The target is a UbiC transcription regulator-associated domain-containing protein from Streptomyces.

Target sequence: MSAALGIELGEEALRRVRLVQLHDGSPQSLVTAWFPAAVADACPRLAQNAPIAEGTTNYVRRQTGRFPVEGTDITTVRLGSDAEARHLSLEQPVAVAVVLHTAYDQDGQALVCEEGVTPSHLYEEVDNYPMS

Starting nanobody (both chains are numbered sequentially): EVQLVESGGGLVQAGGSLRLSCAASGFTVRNSYLGWYRQAPGKQRVVVASIGRGGRTIYANSVKGRFTISRDNAKNTVYLQMNSLKPEDTAVYYCARILGLDFQDFASWGQGTQVTVSS

Backbone model:
Amino acid sequence: MSAALGIELGEEALRRVRLVQLHDGSPQSLVTAWFPAAVADACPRLAQNAPIAEGTTNYVRRQTGRFPVEGTDITTVRLGSDAEARHLSLEQPVAVAVVLHTAYDQDGQALVCEEGVTPSHLYEEVDNYPMS
Amino acid sequence: EVQLVESGGGLVQAGGSLRLSCAASGFTVRNSYLGWYRQAPGKQRVVVASIGRGGRTIYANSVKGRFTISRDNAKNTVYLQMNSLKPEDTAVYYCARILGLDFQDFASWGQGTQVTVSS
Repeated sequence: MSAALGIELGEEALRRVRLVQLHDGSPQSLVTAWFPAAVADACPRLAQNAPIAEGTTNYVRRQTGRFPVEGTDITTVRLGSDAEARHLSLEQPVAVAVVLHTAYDQDGQALVCEEGVTPSHLYEEVDNYPMS
Repeated sequence: EVQLVESGGGLVQAGGSLRLSCAASGFTVRNSYLGWYRQAPGKQRVVVASIGRGGRTIYANSVKGRFTISRDNAKNTVYLQMNSLKPEDTAVYYCARILGLDFQDFASWGQGTQVTVSS
């Protein structure tokens, strides 16, 4: 379950920050979403500090007709900042995996960009592939 | 059309194992972010494990070390291997396609499969 940490208005994009929580309430990741101004203008609930029960993607689709058809993910690793460690309830030093996800709509235009910061102890990659 | 079909649920004794399957059609699991969720009666549906587009996995602390999410791209299927099952694991388990980095932002669900763990 995620919780909104803050929302900034009046910039090139609407910034929406959420703490995503696991089933037991422990922090899983810190997710920051940036919505282009055109999306933010059509979707006023994105600027409100309240959950959107249908999810932001379905809400944006309903308000604009735009939905994601393609995406890119860039994953990097680094040490977490003091702010990230505080939000994730972890003591420094903490290693984090950072995913930058960009969703593109049916016209190839960016619909949202999300940055997810996940502590390393919750992050695994498993690839099962044939060797014969 | 996008479809997700869960299977593999059932009744099992505590300490036992089950393997859930989620057969996908209408999209490719390789390029999708997918999650297993569970819902006990009268409670919210919550995420227990997810697998990202590059194979990245994340687990709830309550299931880490016991559950394993995996993907078979050739069969377009996602699995949840559940070992060392406990009565608190009793729930309807759902497979869902996750649209963003937030587990709450998903496009489609399967119908669910019941898992019952007896003491």

Nothing here is measured: all structures and effects on binding are a model's predictions.

The first mutant changes isoleucine 58 to leucine in the binder's CDR2 and is predicted to be tolerated, with no gain. Either isomer rests against target Gln28, which may explain the tie, although binder Asp102 loses its contact with target Val20. The starting design remains the current lead.

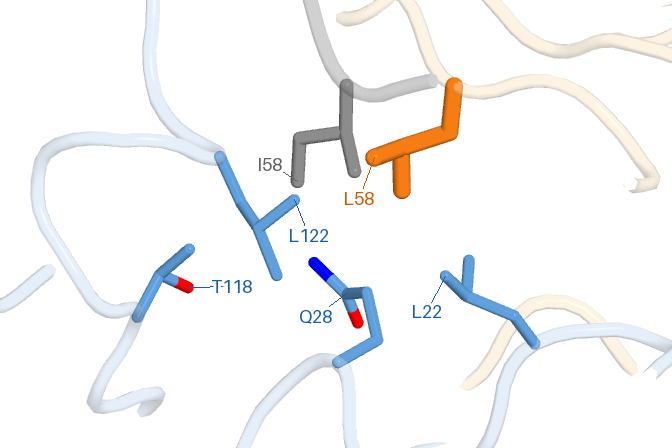
Isoleucine 58 to leucine, with the old side chain in gray, the new one in orange and target Leu22, Gln28, Thr118 and Leu122 in blue. Each close-up shows one of several predicted models, with close polar atoms joined by dashes; only those that persist from model to model count as bonds in the text.

With tyrosine 33 to arginine in CDR1, the modelled interaction gets stronger, and this mutant becomes the current lead. Neither residue holds a consistent contact with the target at this stage, so the contacts do not explain the gain.

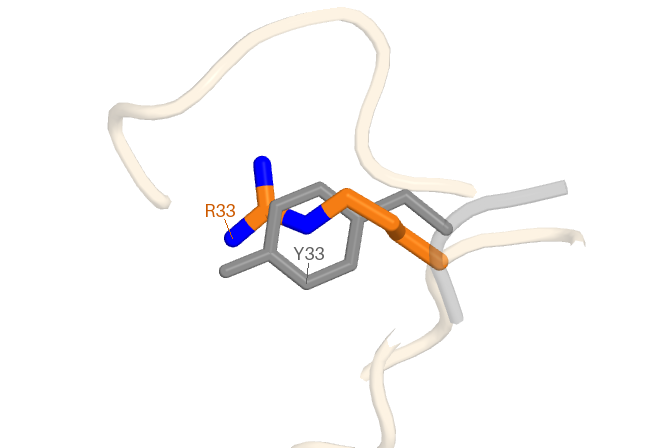
Tyrosine 33 to arginine, with no target residue near enough to be drawn.

Two CDR3 substitutions, leucine 99 to histidine and phenylalanine 106 to glutamine, together leave predicted binding about the same. His99 keeps the contact with target Thr57, reaches target Pro68 and adds a backbone hydrogen bond to target His101. Position 106 trades a backbone bond to target Asn58 for a hydrogen bond to target Thr57. The binder shifts, and its Gly55 loses a backbone pairing with target Val126. Gains and losses appear to cancel, and neither substitution is kept.

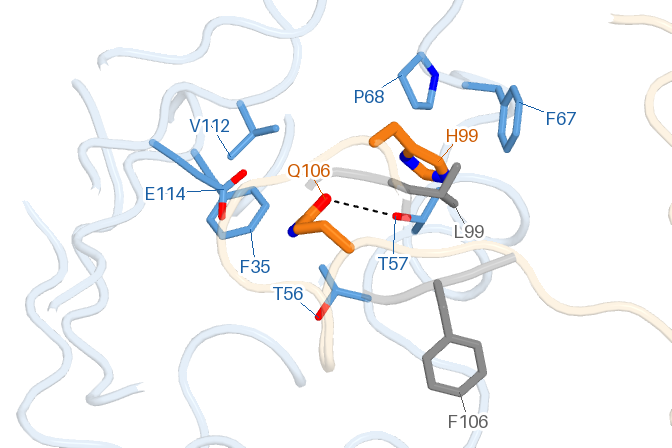
Leucine 99 to histidine and phenylalanine 106 to glutamine, near target Thr56, Thr57, Pro68 and Glu114.

A mutant combining arginine 53 to tyrosine in CDR2 with leucine 101 to phenylalanine in CDR3 is far less likely to bind, by the model, and is dropped. In the current lead, Arg53 forms a salt bridge with target Asp73, while Leu101 nestles among target Val31, Val99, His101, Glu114 and Glu115. The mutant cannot be placed reliably on the target. The ring may be too bulky for the leucine's pocket, but the lost charge could also matter.

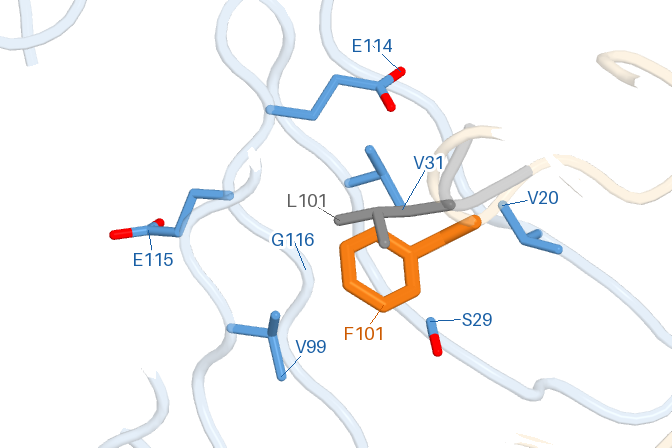
Leucine 101 to phenylalanine, among target Val31, Val99, Glu114 and Glu115.

Changing aspartate 102 to arginine and aspartate 105 to glutamate, both in CDR3, is predicted to be severely damaging. Binder Asp102 forms a salt bridge with target Arg18 and a hydrogen bond with target Ser2, while binder Asp105 hydrogen-bonds to target Thr57. No dependable structure emerges for the mutant complex. An arginine facing target Arg18 would plausibly be repelled, though the longer glutamate may contribute. Both aspartates stay.

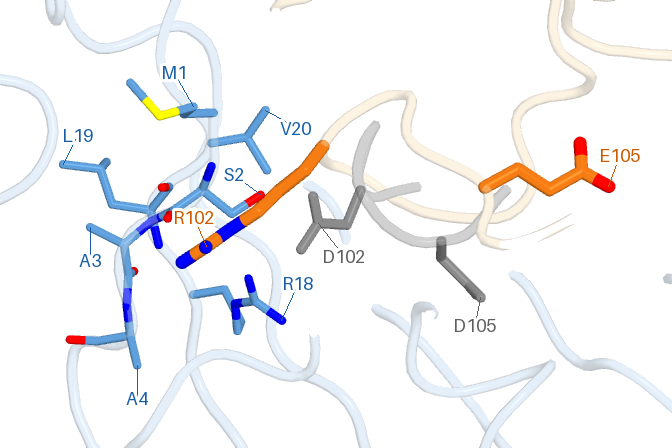
Aspartate 102 to arginine and aspartate 105 to glutamate, laid onto the current lead's pose near target Ser2, Arg18 and Val20.

The modelled interaction gets much weaker when leucine 101 to glutamine is paired with aspartate 105 to proline, and the current lead stands. With no trustworthy placement of the mutant, the cause can only be inferred. Glutamine would bring a polar amide against target Val31 and Val99, while proline would remove the carboxylate that bonds to target Thr57 and constrain CDR3.

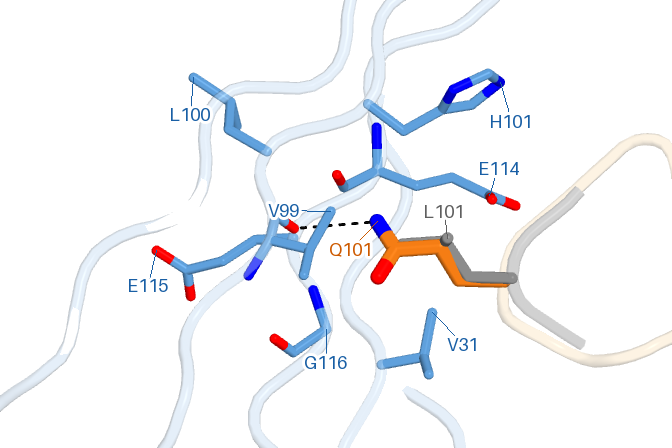
Leucine 101 to glutamine, among target Val31, Val99, His101 and Glu114.

Phenylalanine 103 to leucine, alone in CDR3, is predicted to be damaging and is not adopted. The aromatic ring lies against target Val20, whereas leucine only grazes target Gln28. The binder moves, losing contacts with target Tyr123 and Val126 and a hydrogen bond to target Thr57. The ring's broad surface probably helps to seat the loop.

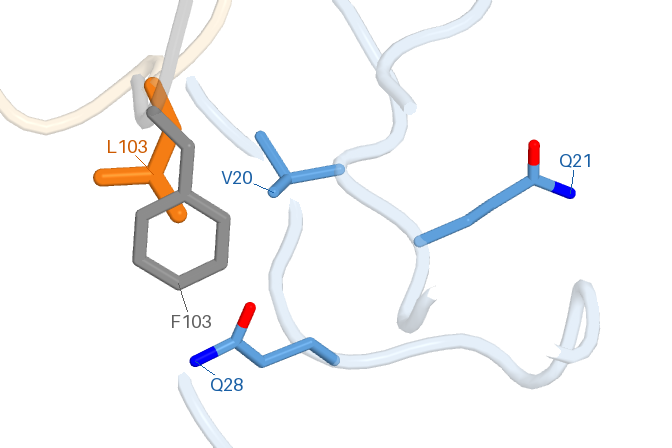
Phenylalanine 103 to leucine, beside target Val20, Gln21 and Gln28.

In CDR2, glycine 55 to leucine with arginine 56 to lysine is predicted to be advantageous, and both enter the current lead. Position 55 gives up its backbone pairing with target Val126 to lean on target Thr118. Where Arg56 lies against target Tyr123 and Glu124, Lys56 contacts target His121, Leu122 and Glu124, hydrogen-bonding to the backbone of the first two. The binder also resettles, so that its Arg30 forms a salt bridge with target Asp127 and its Phe103 reaches target Leu22. The benefit may lie in this repositioning as much as in either side chain.

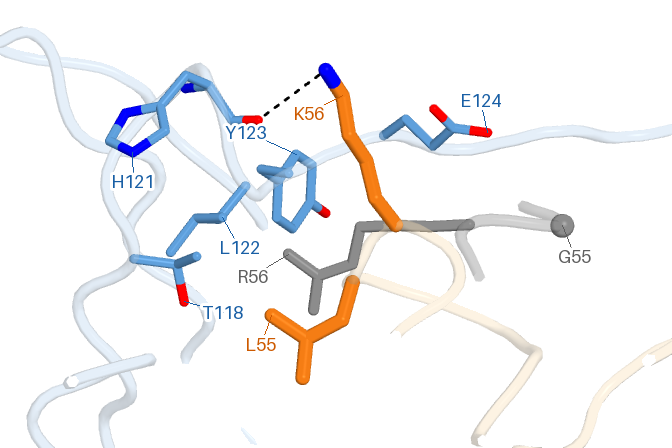
Glycine 55 to leucine and arginine 56 to lysine, with the old binder laid onto the new pose near target Thr118, His121, Leu122 and Glu124.

Glycine 100 to threonine and glutamine 104 to asparagine, in CDR3, give a mutant that is more likely to bind, by the model, and it becomes the current lead. Both original residues only brush the target. Thr100 now sits against target Glu114, while Asn104 touches target Met1 and hydrogen-bonds to target Ser2 and the backbone of target Gln21. These additions seem to outweigh the loss of the salt bridge to target Asp127 and of binder Asp105's bonds to target Thr57, though their shares cannot be separated.

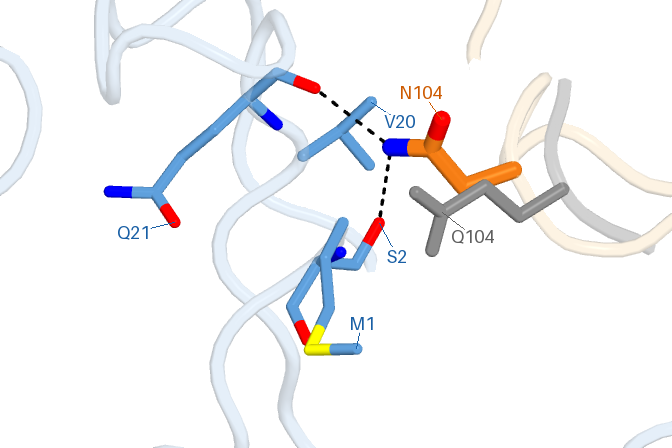
Glutamine 104 to asparagine, beside target Met1, Ser2, Val20 and Gln21.

Reverting leucine 55 to glycine is predicted to be tolerated, with no clear change. By now Leu55 only skims target Thr118, Tyr123 and Glu124, and glycine makes similarly faint contact with target Val126. The side chain evidently adds little here, and the current lead retains it.

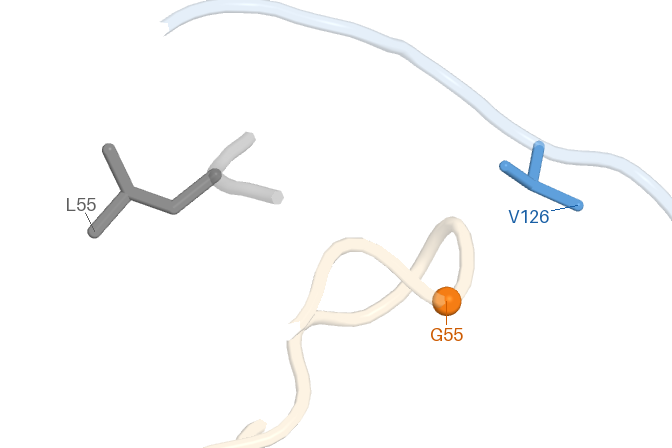
Leucine 55 to glycine, with the old binder laid onto the new pose near target Val126.

When phenylalanine 103 to histidine accompanies aspartate 105 to leucine, the modelled interaction gets weaker. Phe103 spans target Val20, Gln21, Leu22 and Gln28, but the smaller, more polar histidine finds no lasting partner. Leu105 exchanges the aspartate's hydrogen bonds with target Thr56 for packing against target Phe35, Thr56 and Val112, and the binder shifts. The added hydrophobic contact apparently does not repay the losses, and the mutant is set aside.

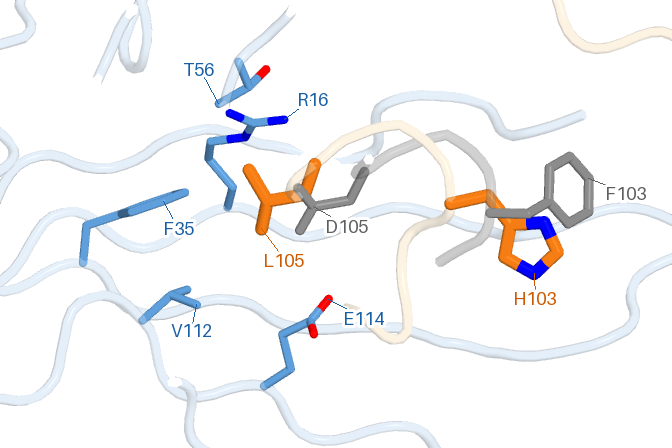
Phenylalanine 103 to histidine and aspartate 105 to leucine, with the old binder laid onto the new pose near target Phe35, Thr56 and Val112.

Threonine 100 to tyrosine with asparagine 104 to tryptophan makes the nanobody less likely to bind, by the model, and neither is kept. Tyr100 extends beyond target Glu114 to target His101, Ala103 and Val112, but Trp104 loses the asparagine's hydrogen bonds and settles on nothing. The binder is displaced, breaking framework contacts from Val46 to target His23 and from Asn61 to target Asp24. Two large aromatics may be more than this loop can accommodate.

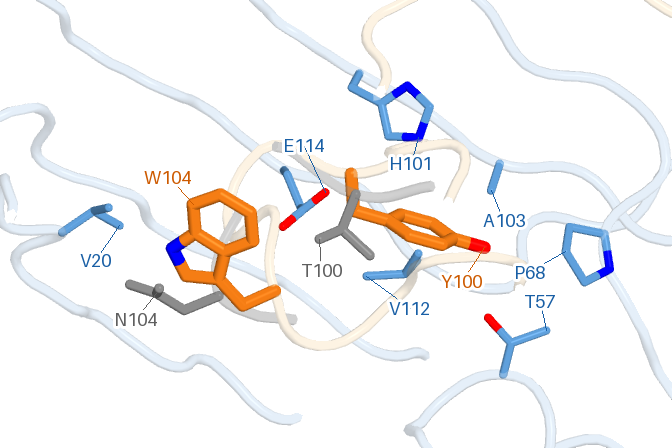
Threonine 100 to tyrosine and asparagine 104 to tryptophan, with target Val20, His101, Ala103, Val112 and Glu114.

Arginine 53 to asparagine together with leucine 101 to asparagine is predicted to be highly damaging, leaving the current lead in place. The model finds no convincing bound arrangement. The pair removes both the charge that meets target Asp73 and the hydrophobic side chain that meets target Val31 and Val99, so either loss could be responsible.

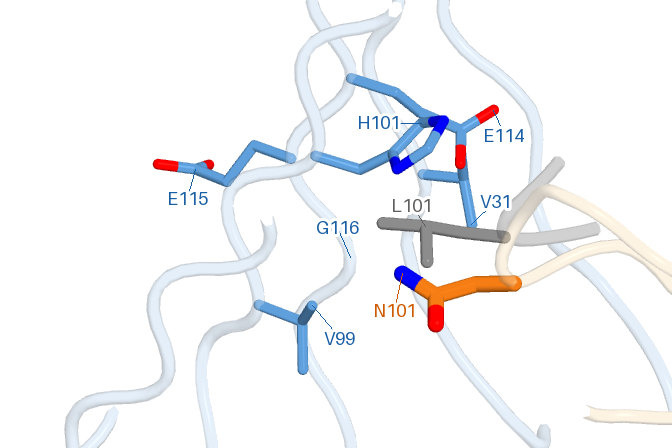
Leucine 101 to asparagine, among target Val31, Val99, His101 and Glu114.

With leucine 101 to arginine on its own, the modelled interaction gets far weaker, and the mutant is discarded. Its position on the target is uncertain, but a long, charged side chain probably cannot fit the valine-lined pocket, despite target Glu114 and Glu115 nearby. This isolates position 101 as sensitive and suggests that it contributes to the earlier losses involving it.

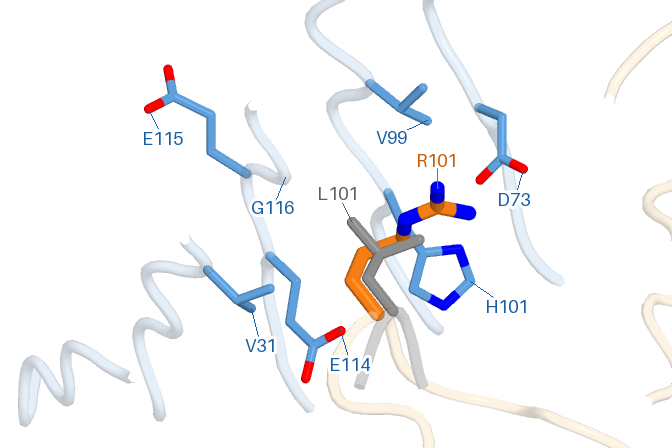
Leucine 101 to arginine, among target Val31, Asp73, Val99, Glu114 and Glu115.

Lysine 56 to glycine in CDR2 is predicted to be advantageous and is carried forward. The lysine's hydrogen bond to target His121 disappears, leaving only light contact with target Tyr123 and Glu124. However, the backbone of binder Gly54 now bonds to target Glu125, binder Thr57 pairs backbones with target Glu124, and binder Arg30 regains target Asp127. Glycine's small size and flexibility may let the loop align with this stretch of the target.

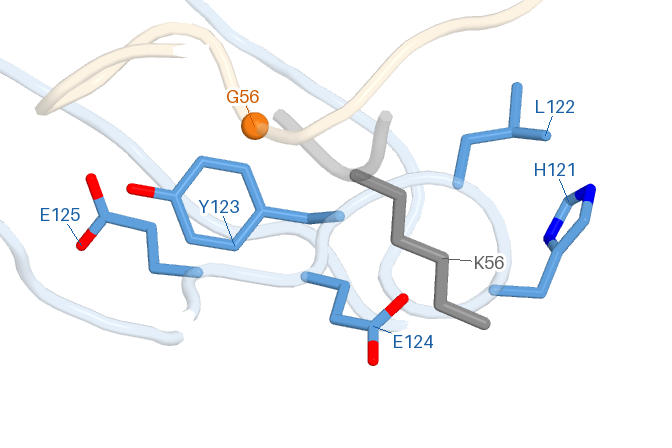
Lysine 56 to glycine, alongside target His121, Leu122, Tyr123, Glu124 and Glu125.

This mutant is the best design overall, carrying Arg33, Leu55, Gly56, Thr100 and Asn104. By the model, it is far more likely to bind than the starting nanobody, and its interface is predicted with confidence.

Final sequence: EVQLVESGGGLVQAGGSLRLSCAASGFTVRNSRLGWYRQAPGKQRVVVASIGRGLGTIYANSVKGRFTISRDNAKNTVYLQMNSLKPEDTAVYYCARILTLDFNDFASWGQGTQVTVSS

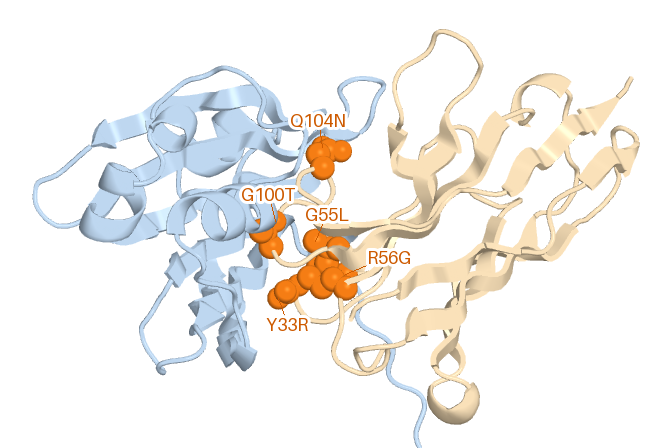
The final complex, with the target in pale blue, the binder in pale orange and the side chains that differ from the start as orange spheres.

The predictions favor a binder anchored through CDR3, with leucine at 101 against target Val31 and Val99 and phenylalanine at 103 over target Val20. Short polar side chains surround these anchors: Asp102 for target Arg18, Asn104 for target Ser2 and Gln21, Asp105 for target Thr56, and Thr100 beside target Glu114, although these four are tested only in paired substitutions. In CDR2 the model favors glycine at 56, with neighboring backbone bonds to target Glu124 and Glu125, while positions 55 and 58 tolerate the alternatives tried. Basic residues suit the target's aspartates: in the final complex, binder Arg30 forms a salt bridge with target Asp127, and binder Arg33 forms one with target Asp73, which binder Arg53 also touches. The predictions argue against replacing Leu101 with polar, charged or aromatic residues, giving up the phenyl ring at 103, facing target Arg18 with a positive charge, or placing large aromatics at both 100 and 104.